# Minibinder variants against Inhibitor of growth family member 3

Target, Inhibitor of growth family member 3: MLYLEDYLEMIEQLPMDLRDRFTEMREMDLQVQNAMDQLEQRVSEFFMNAKKNKPEWREEQMASIKKDYYKALEDADEKVQLANQIYDLHLS

Starting design, a 66-residue minibinder: SMSEYEQAKKKAQKAVQAMIDAGPSEKTIKVGLFLLLDKSDSSNEEVFSAFVDVIEELVEYMKALQ

Structure prediction before any mutation:
């Protein structure tokens, strides 16, 4: 149980790192911005429909949204060193 | 001792509050929560339900700011 408070402290740092990375993405060209707007729409629809759908649907949608996320990062590859840092944070 | 639902909800709420304090839009916060859910035990119904509930709280909070 002592580990729960340590775990929560680690989680609190993730949003700060994501905020910094998203701020840098906002300063990039419009094509990355358009991809992120579409991603946000899919995420919003995912959460809106989540409770009334089966776990299989949720897994399929999460995988599809992750694919769109990585595609957007790939499209910004040379301009967005941020993408690799965000990926590393989520793997840690 | 907290349930898995309560632990996941607290985790998601802290993430939302930190993102609100940092200033990104509601849309960006939702993407951040999705990525956090992806790293969590999303197949656990209590964890999943907690994240959905936090999303609903975020939406209501943002409506209240208008």
């Amino acid at each position: 149980m002592l580990y729960l408070e340590d775990y929560l402290e680690m989680i609190e740092q993730l949003p700060m790192d994501l905020r910094d990375r998203f701020t840098e993405m906002r300063e990039m060209d419009l094509q990355v911005q358009n991809a992120m707007d579409q991603l946000e729409q899919r995420v919003s629809e995912f959460f809106m429909n989540a409770k009334k759908n089966k776990p299989e649907w949720r897994e399929e949608q999460m995988a599809s949204i992750k694919k769109d996320y990585y595609k957007a990062l790939e499209d910004a590859d040379e301009k967005v060193q941020l993408a690799n840092q965000i990926y590393d944070l989520h793997l840690s | 001792s907290m349930s898995e639902y309560e632990q996941a909800k607290k985790k998601a709420q802290k993430a939302v509050q930190a993102m609100i304090d940092a200033g990104p839009s509601e849309k960006t916060i939702k993407v951040g929560l999705f990525l956090l859910l992806d790293k969590s035990d999303s197949s656990n119904e209590e964890v999943f339900s907690a994240f959905v509930d936090v999303i609903e709280e975020l939406v209501e909070y943002m409506k209240a700011l208008q």

The site was a helical surface running from target Met36 to Tyr69. Its hydrophobic middle included target Val43, Phe46, Phe47, Met62 and Ile65, bordered by the charged Glu40, Lys51, Arg58 and Lys66. The binder met it with helices 2 and 3 and the loop between them.

All structures, and the effects of all substitutions, were computed rather than measured. Each round ranked one variant against the running best from which it was made.

## The face around target Phe47

The predicted outcome of round 1, V31I with L36M, was a loss of binding. Binder Val31 had rested against target Glu40, and Ile31 also reached target Leu39 and Tyr69 as the binder moved. Binder position 36 had no consistent partner before or after. These contacts did not explain the loss, and the starting design stayed.

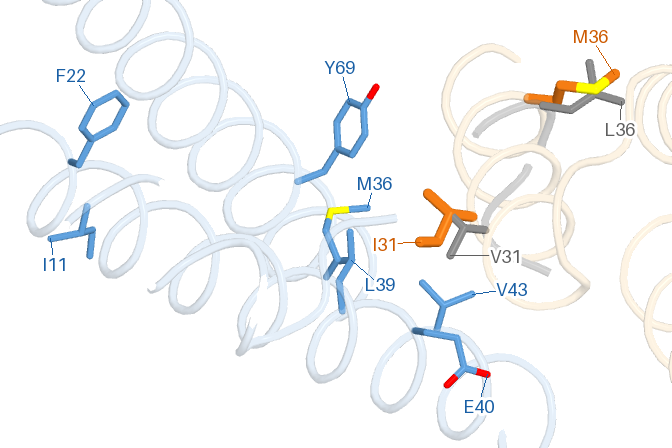
V31I and L36M near target Leu39, Glu40 and Tyr69, with old side chains in gray, new ones in orange and target residues in blue. Each close-up shows one of several predicted models, with close polar atoms joined by dashes; only those that persist from model to model count as bonds in the text.

For I55F in round 2, the call was that predicted binding went up. Binder Ile55 had touched only target Phe47, whereas Phe55 covered target Ser44 too. The binder resettled, bringing its Val31 against target Leu39 and its Leu37 against target Phe46. A broad ring probably suited this aromatic patch better than a branched chain. I55F was carried forward.

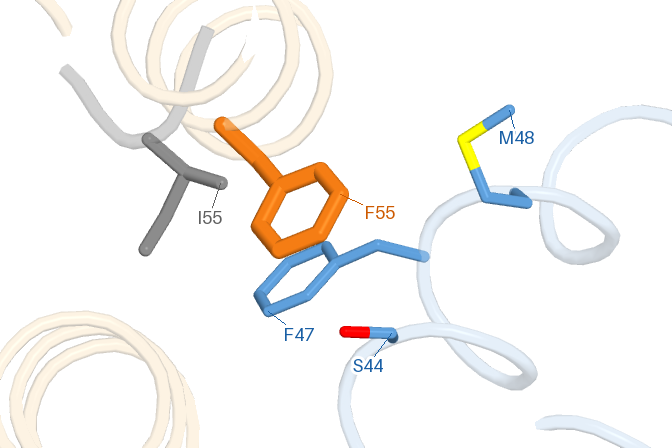
I55F beside target Ser44, Phe47 and Met48.

Introducing K39Y and V52Y in round 3 sharply lowered predicted binding. Binder position 39 stayed out of the interface, while Tyr52 added target Phe47 to valine's contact with target Lys51. However, binder Phe34 left target Phe47, and binder Asp53 lost its salt bridge to target Lys51. The tyrosine may have displaced better contacts, although it was not tested alone.

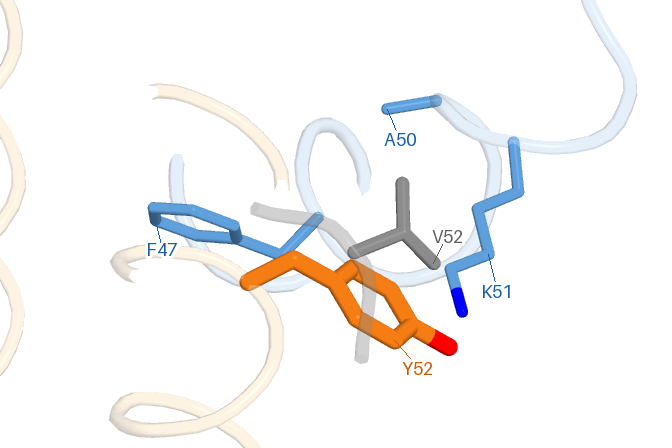
V52Y with target Phe47, Ala50 and Lys51.

Against the running best, V52Y with F55T in round 4 was predicted to give a far poorer binder. Binder Tyr52 again lay on target Phe47 and Lys51. The small Thr55 kept target Phe47 but not Ser44, and binder Leu37 came away from target Phe46. Undoing contacts gained with Phe55 plausibly contributed, as might the bulk at binder position 52.

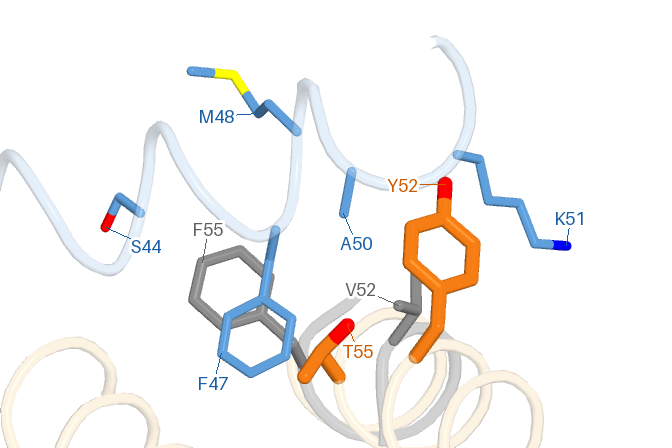
V52Y and F55T alongside target Ser44, Phe47 and Lys51.

In round 5, the variant with M19R and L37F was modelled as a much worse binder than the running best. Binder position 19 made no lasting target contact in either form, and Phe37 met target Phe46, Phe47 and Met62 just as leucine had. Binder Phe48 traded target Phe46 for Lys51. Crowding by the new ring was one possible cause, and arginine disturbing the binder's fold was another.

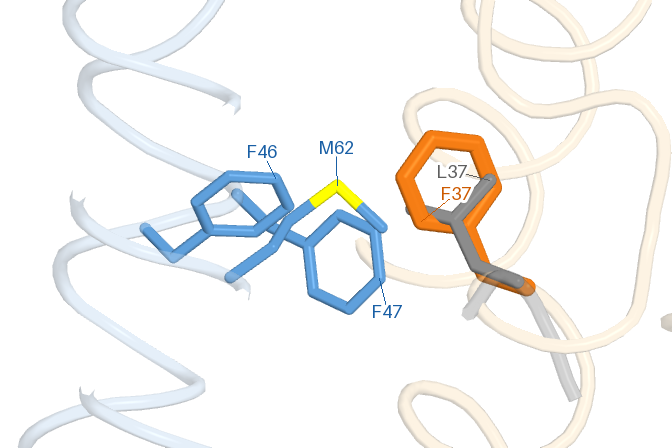
L37F among target Phe46, Phe47 and Met62.

The computed outcome of L33N in round 6 was a large loss of binding. Binder Leu33 had leaned on target Phe47, but the variant could not be placed reliably on the target, so its contacts were unknown. A polar amide was presumably a poor replacement for leucine beside that ring.

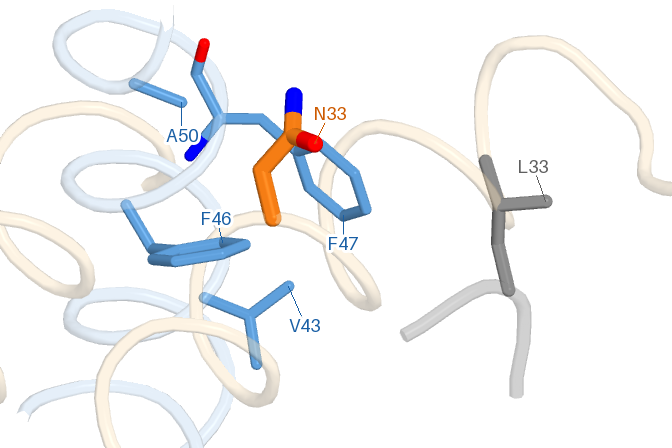
L33N laid onto the earlier design's pose, near target Val43, Phe46 and Phe47.

## Binder positions 31 and 48 and their neighbours

The call for F48W in round 7 was that predicted binding fell steeply. Binder Trp48 had the same partners as Phe48, namely target Phe46, Ala50 and Arg58, so the contacts gave no explanation. The larger indole may simply have fitted the space badly.

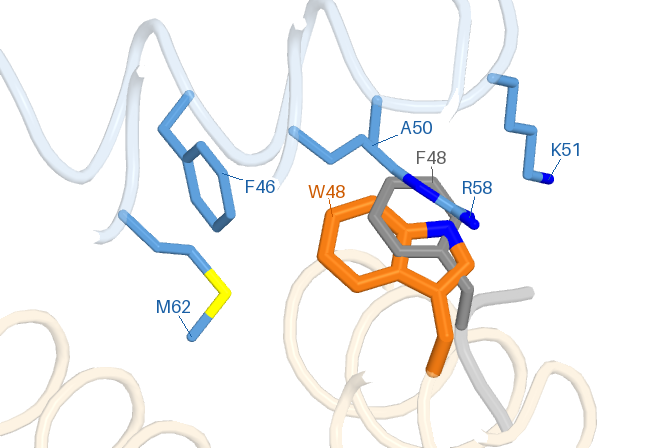
F48W beside target Phe46, Ala50 and Arg58.

Introducing V31Y and L35I in round 8 greatly reduced expected binding. Where binder Val31 had touched target Leu39, Tyr31 also lay against target Glu40 and Val43 and hydrogen-bonded to the backbone of target Met36 and Glu40. Binder Ile35 kept leucine's contact with target Tyr69. The binder moved, perhaps to accommodate the tyrosine, and the β-branched isoleucine may also have suited the helix less well.

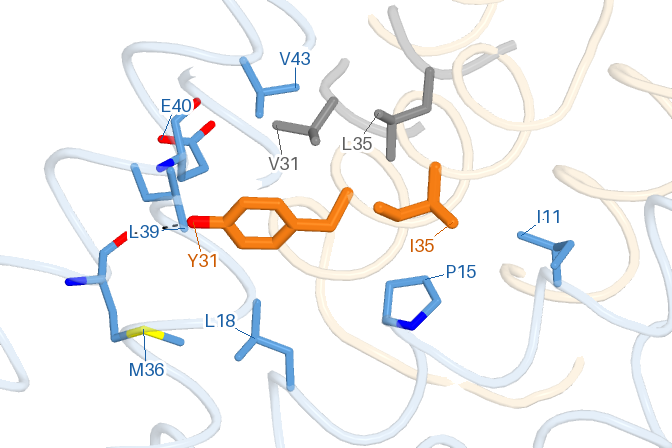
V31Y and L35I with target Met36, Leu39, Glu40 and Val43.

Against the running best, V31I with F48L in round 9 was predicted to give a better binder. In an adjusted pose, binder Ile31 added target Glu40 and Tyr69 to valine's contact with Leu39. Binder Leu48 gave up target Phe46 but held Ala50 and Arg58. V31I had also been in the losing pair of round 1, so neither substitution could be credited alone. Both joined I55F in the running best.

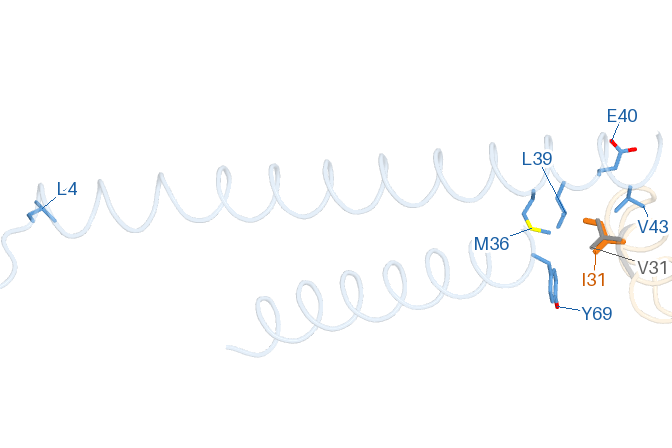
V31I near target Leu39, Glu40 and Tyr69.

In round 10, the predicted outcome of L48W with V52W was a heavy loss of binding. Binder Trp48 added a contact with target Lys51, and Trp52 gained packing and a backbone hydrogen bond with target Phe47. As in round 3, binder Phe34 lost target Phe47 and binder Asp53 lost its salt bridge, again suggesting that large rings here pushed other contacts aside.

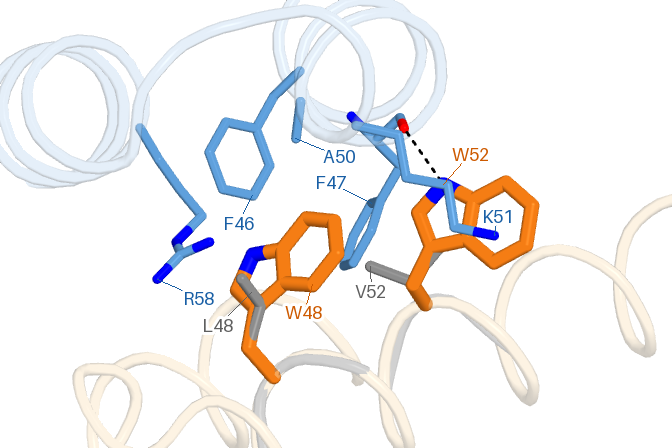
L48W and V52W near target Phe47, Lys51 and Arg58, with the old binder laid onto the new pose.

## The loops and the flanks of the site

For P24K with S42P in round 11, the call was that modelled binding rose. Both sat in binder loops: position 24 had no regular target partner, and Pro42 touched target Met62 as serine had. Binder Ile31 slipped off target Glu40. The contacts did not account for the gain, though proline may have stiffened the loop between the binding helices. Both substitutions were carried forward.

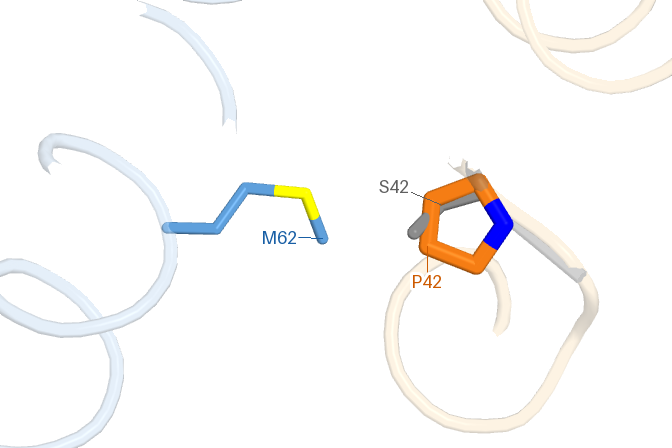
S42P next to target Met62.

Introducing I31E and L48F in round 12 lowered predicted binding by a wide margin. Binder Glu31 kept target Leu39 but lost Tyr69, while Phe48 regained target Phe46. A carboxylate probably sat poorly beside target Leu39 and the acidic Glu40, but its effect could not be separated from the return of phenylalanine.

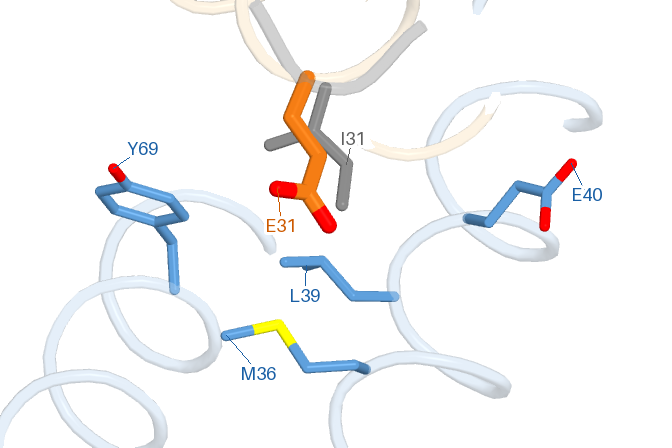
I31E with target Leu39, Glu40 and Tyr69.

Against the running best, L48E in round 13 was predicted to give a poorer binder. Binder Glu48 formed a salt bridge with target Arg58 but lost leucine's contact with target Ala50, and binder Ser49 no longer hydrogen-bonded to target Lys51. The new charge pair apparently did not repay those losses.

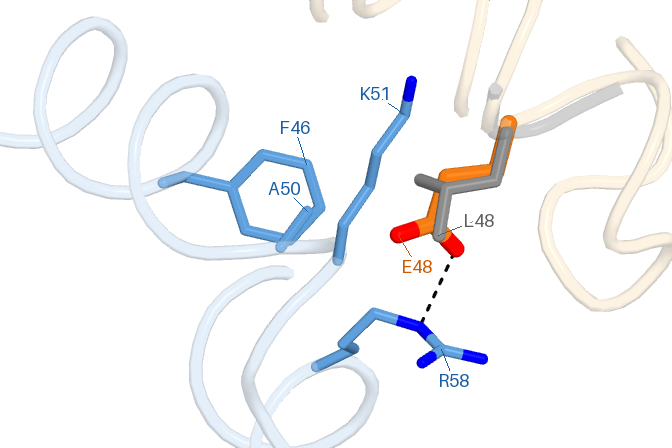
L48E beside target Ala50, Lys51 and Arg58.

In round 14, the variant with I31W and F55L was computed to be a worse binder than the running best. Binder Trp31 added target Val43 and Ile65 to isoleucine's partners, while Leu55 lost target Ser44. As the binder moved, it gained some contacts elsewhere, but its Leu33 left target Phe47 and its Leu35 left target Tyr69. The lost packing may have outweighed the additions.

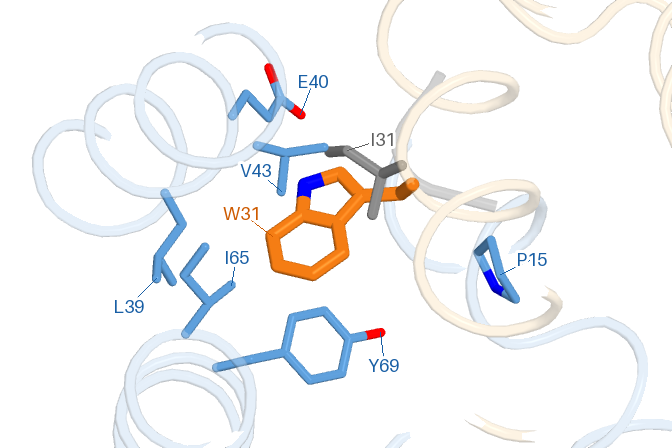
I31W near target Leu39, Val43, Ile65 and Tyr69, with the old binder laid onto the new pose.

The expected outcome of L35Y with F55K in round 15 was a large loss of binding. Binder Tyr35 kept target Tyr69 and reached target Leu14, while binder Ile31 exchanged target Tyr69 for Glu40. Binder Lys55 touched target Phe47 but not Ser44. A flexible, charged chain was probably a poor substitute for the ring, though either change could have contributed.

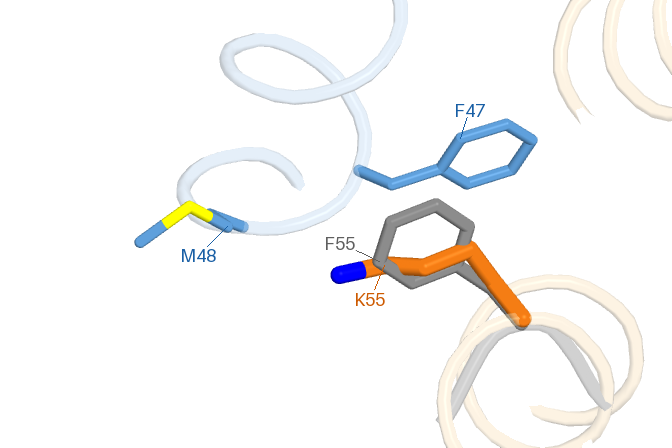
F55K near target Phe47 and Met48, with the old binder laid onto the new pose.

## Helix 1 and the charged rim

The call for K14E in round 16 was that predicted binding stayed about flat. Binder position 14, in helix 1, engaged the target with neither charge, which likely explained the tolerance. The substitution was not kept.

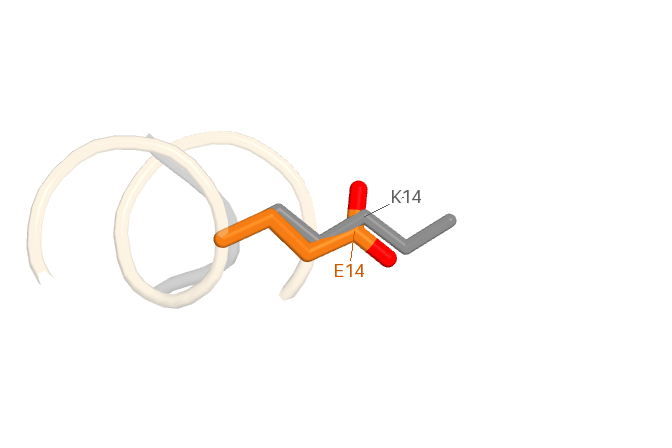
K14E, with no target residue close enough to be drawn.

Introducing K27E and L33I in round 17 left modelled binding essentially intact. Binder Lys27 had formed a salt bridge with target Asp37. Glu27 put a like charge there instead, but hydrogen-bonded to target Gln33 and the Asp37 backbone, which may have compensated. Binder Ile33 preserved the hydrophobic contact with target Phe47. The running best was unchanged.

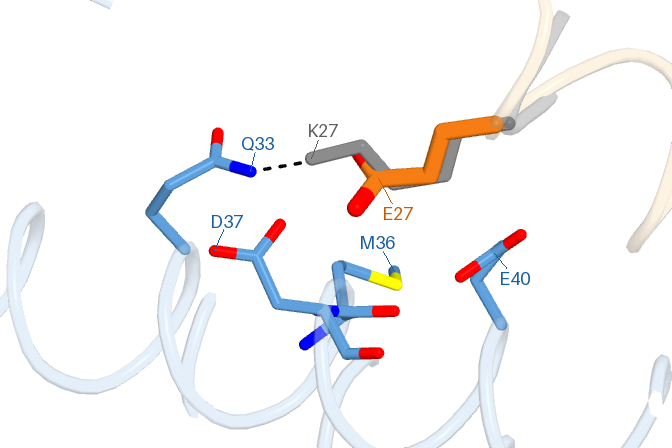
K27E among target Gln33, Met36, Asp37 and Glu40.

Against the running best, L35M with L48W in round 18 was predicted to give a far poorer binder. Binder Met35 stayed on target Tyr69, and Trp48 added target Phe46. Target Lys51 lost its bonds to binder Ser49 and Asp53 and paired with binder Glu56 instead. Tryptophan was the likelier cause, given its effect alone in round 7.

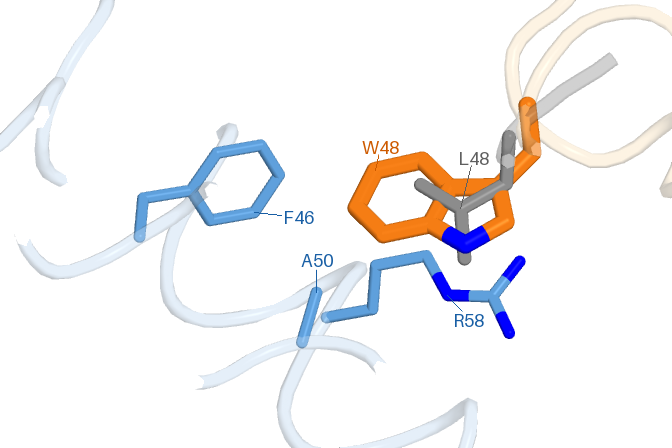
L48W with target Phe46, Ala50 and Arg58.

## The whole interface

The best design overall came from round 11. It carried P24K, V31I, S42P, F48L and I55F, and was predicted to bind far better than the start.

Final design: SMSEYEQAKKKAQKAVQAMIDAGKSEKTIKIGLFLLLDKSDPSNEEVLSAFVDVFEELVEYMKALQ

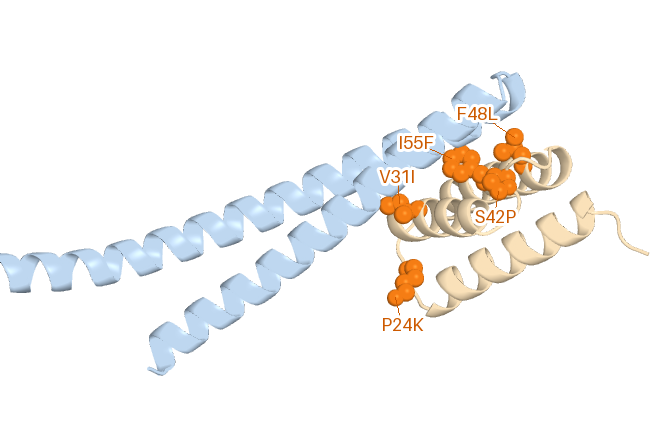
The final complex, with the target in pale blue, the binder in pale orange and side chains that differ from the start as orange spheres.

The predictions favored a hydrophobic centre, with binder Leu33, Phe34 and Leu37 covering the patch around target Phe46, Phe47 and Met62. They preferred phenylalanine at binder position 55, against target Ser44 and Phe47. On the flanks, the best design used medium aliphatic side chains: binder Ile31 and Leu35 by target Tyr69, Leu48 by target Ala50 and Arg58, and Val52 by target Lys51. Proline was accepted at binder position 42. Around the rim, binder Asp38, Glu45 and Asp53 paired with target Lys66, Arg58 and Lys51, while binder Lys27 and Lys30 met target Asp37 and Glu40, although the charge at 27 appeared dispensable.

The predictions argued most directly against tryptophan or glutamate at binder position 48 and asparagine at 33. Variants with large rings at binder positions 31, 35, 37 or 52, glutamate at 31, or a non-aromatic replacement for Phe55 also ranked lower, though always with a second substitution present. Overall, they favored side chains that fitted the existing packing over bulkier ones that merely touched more of the target.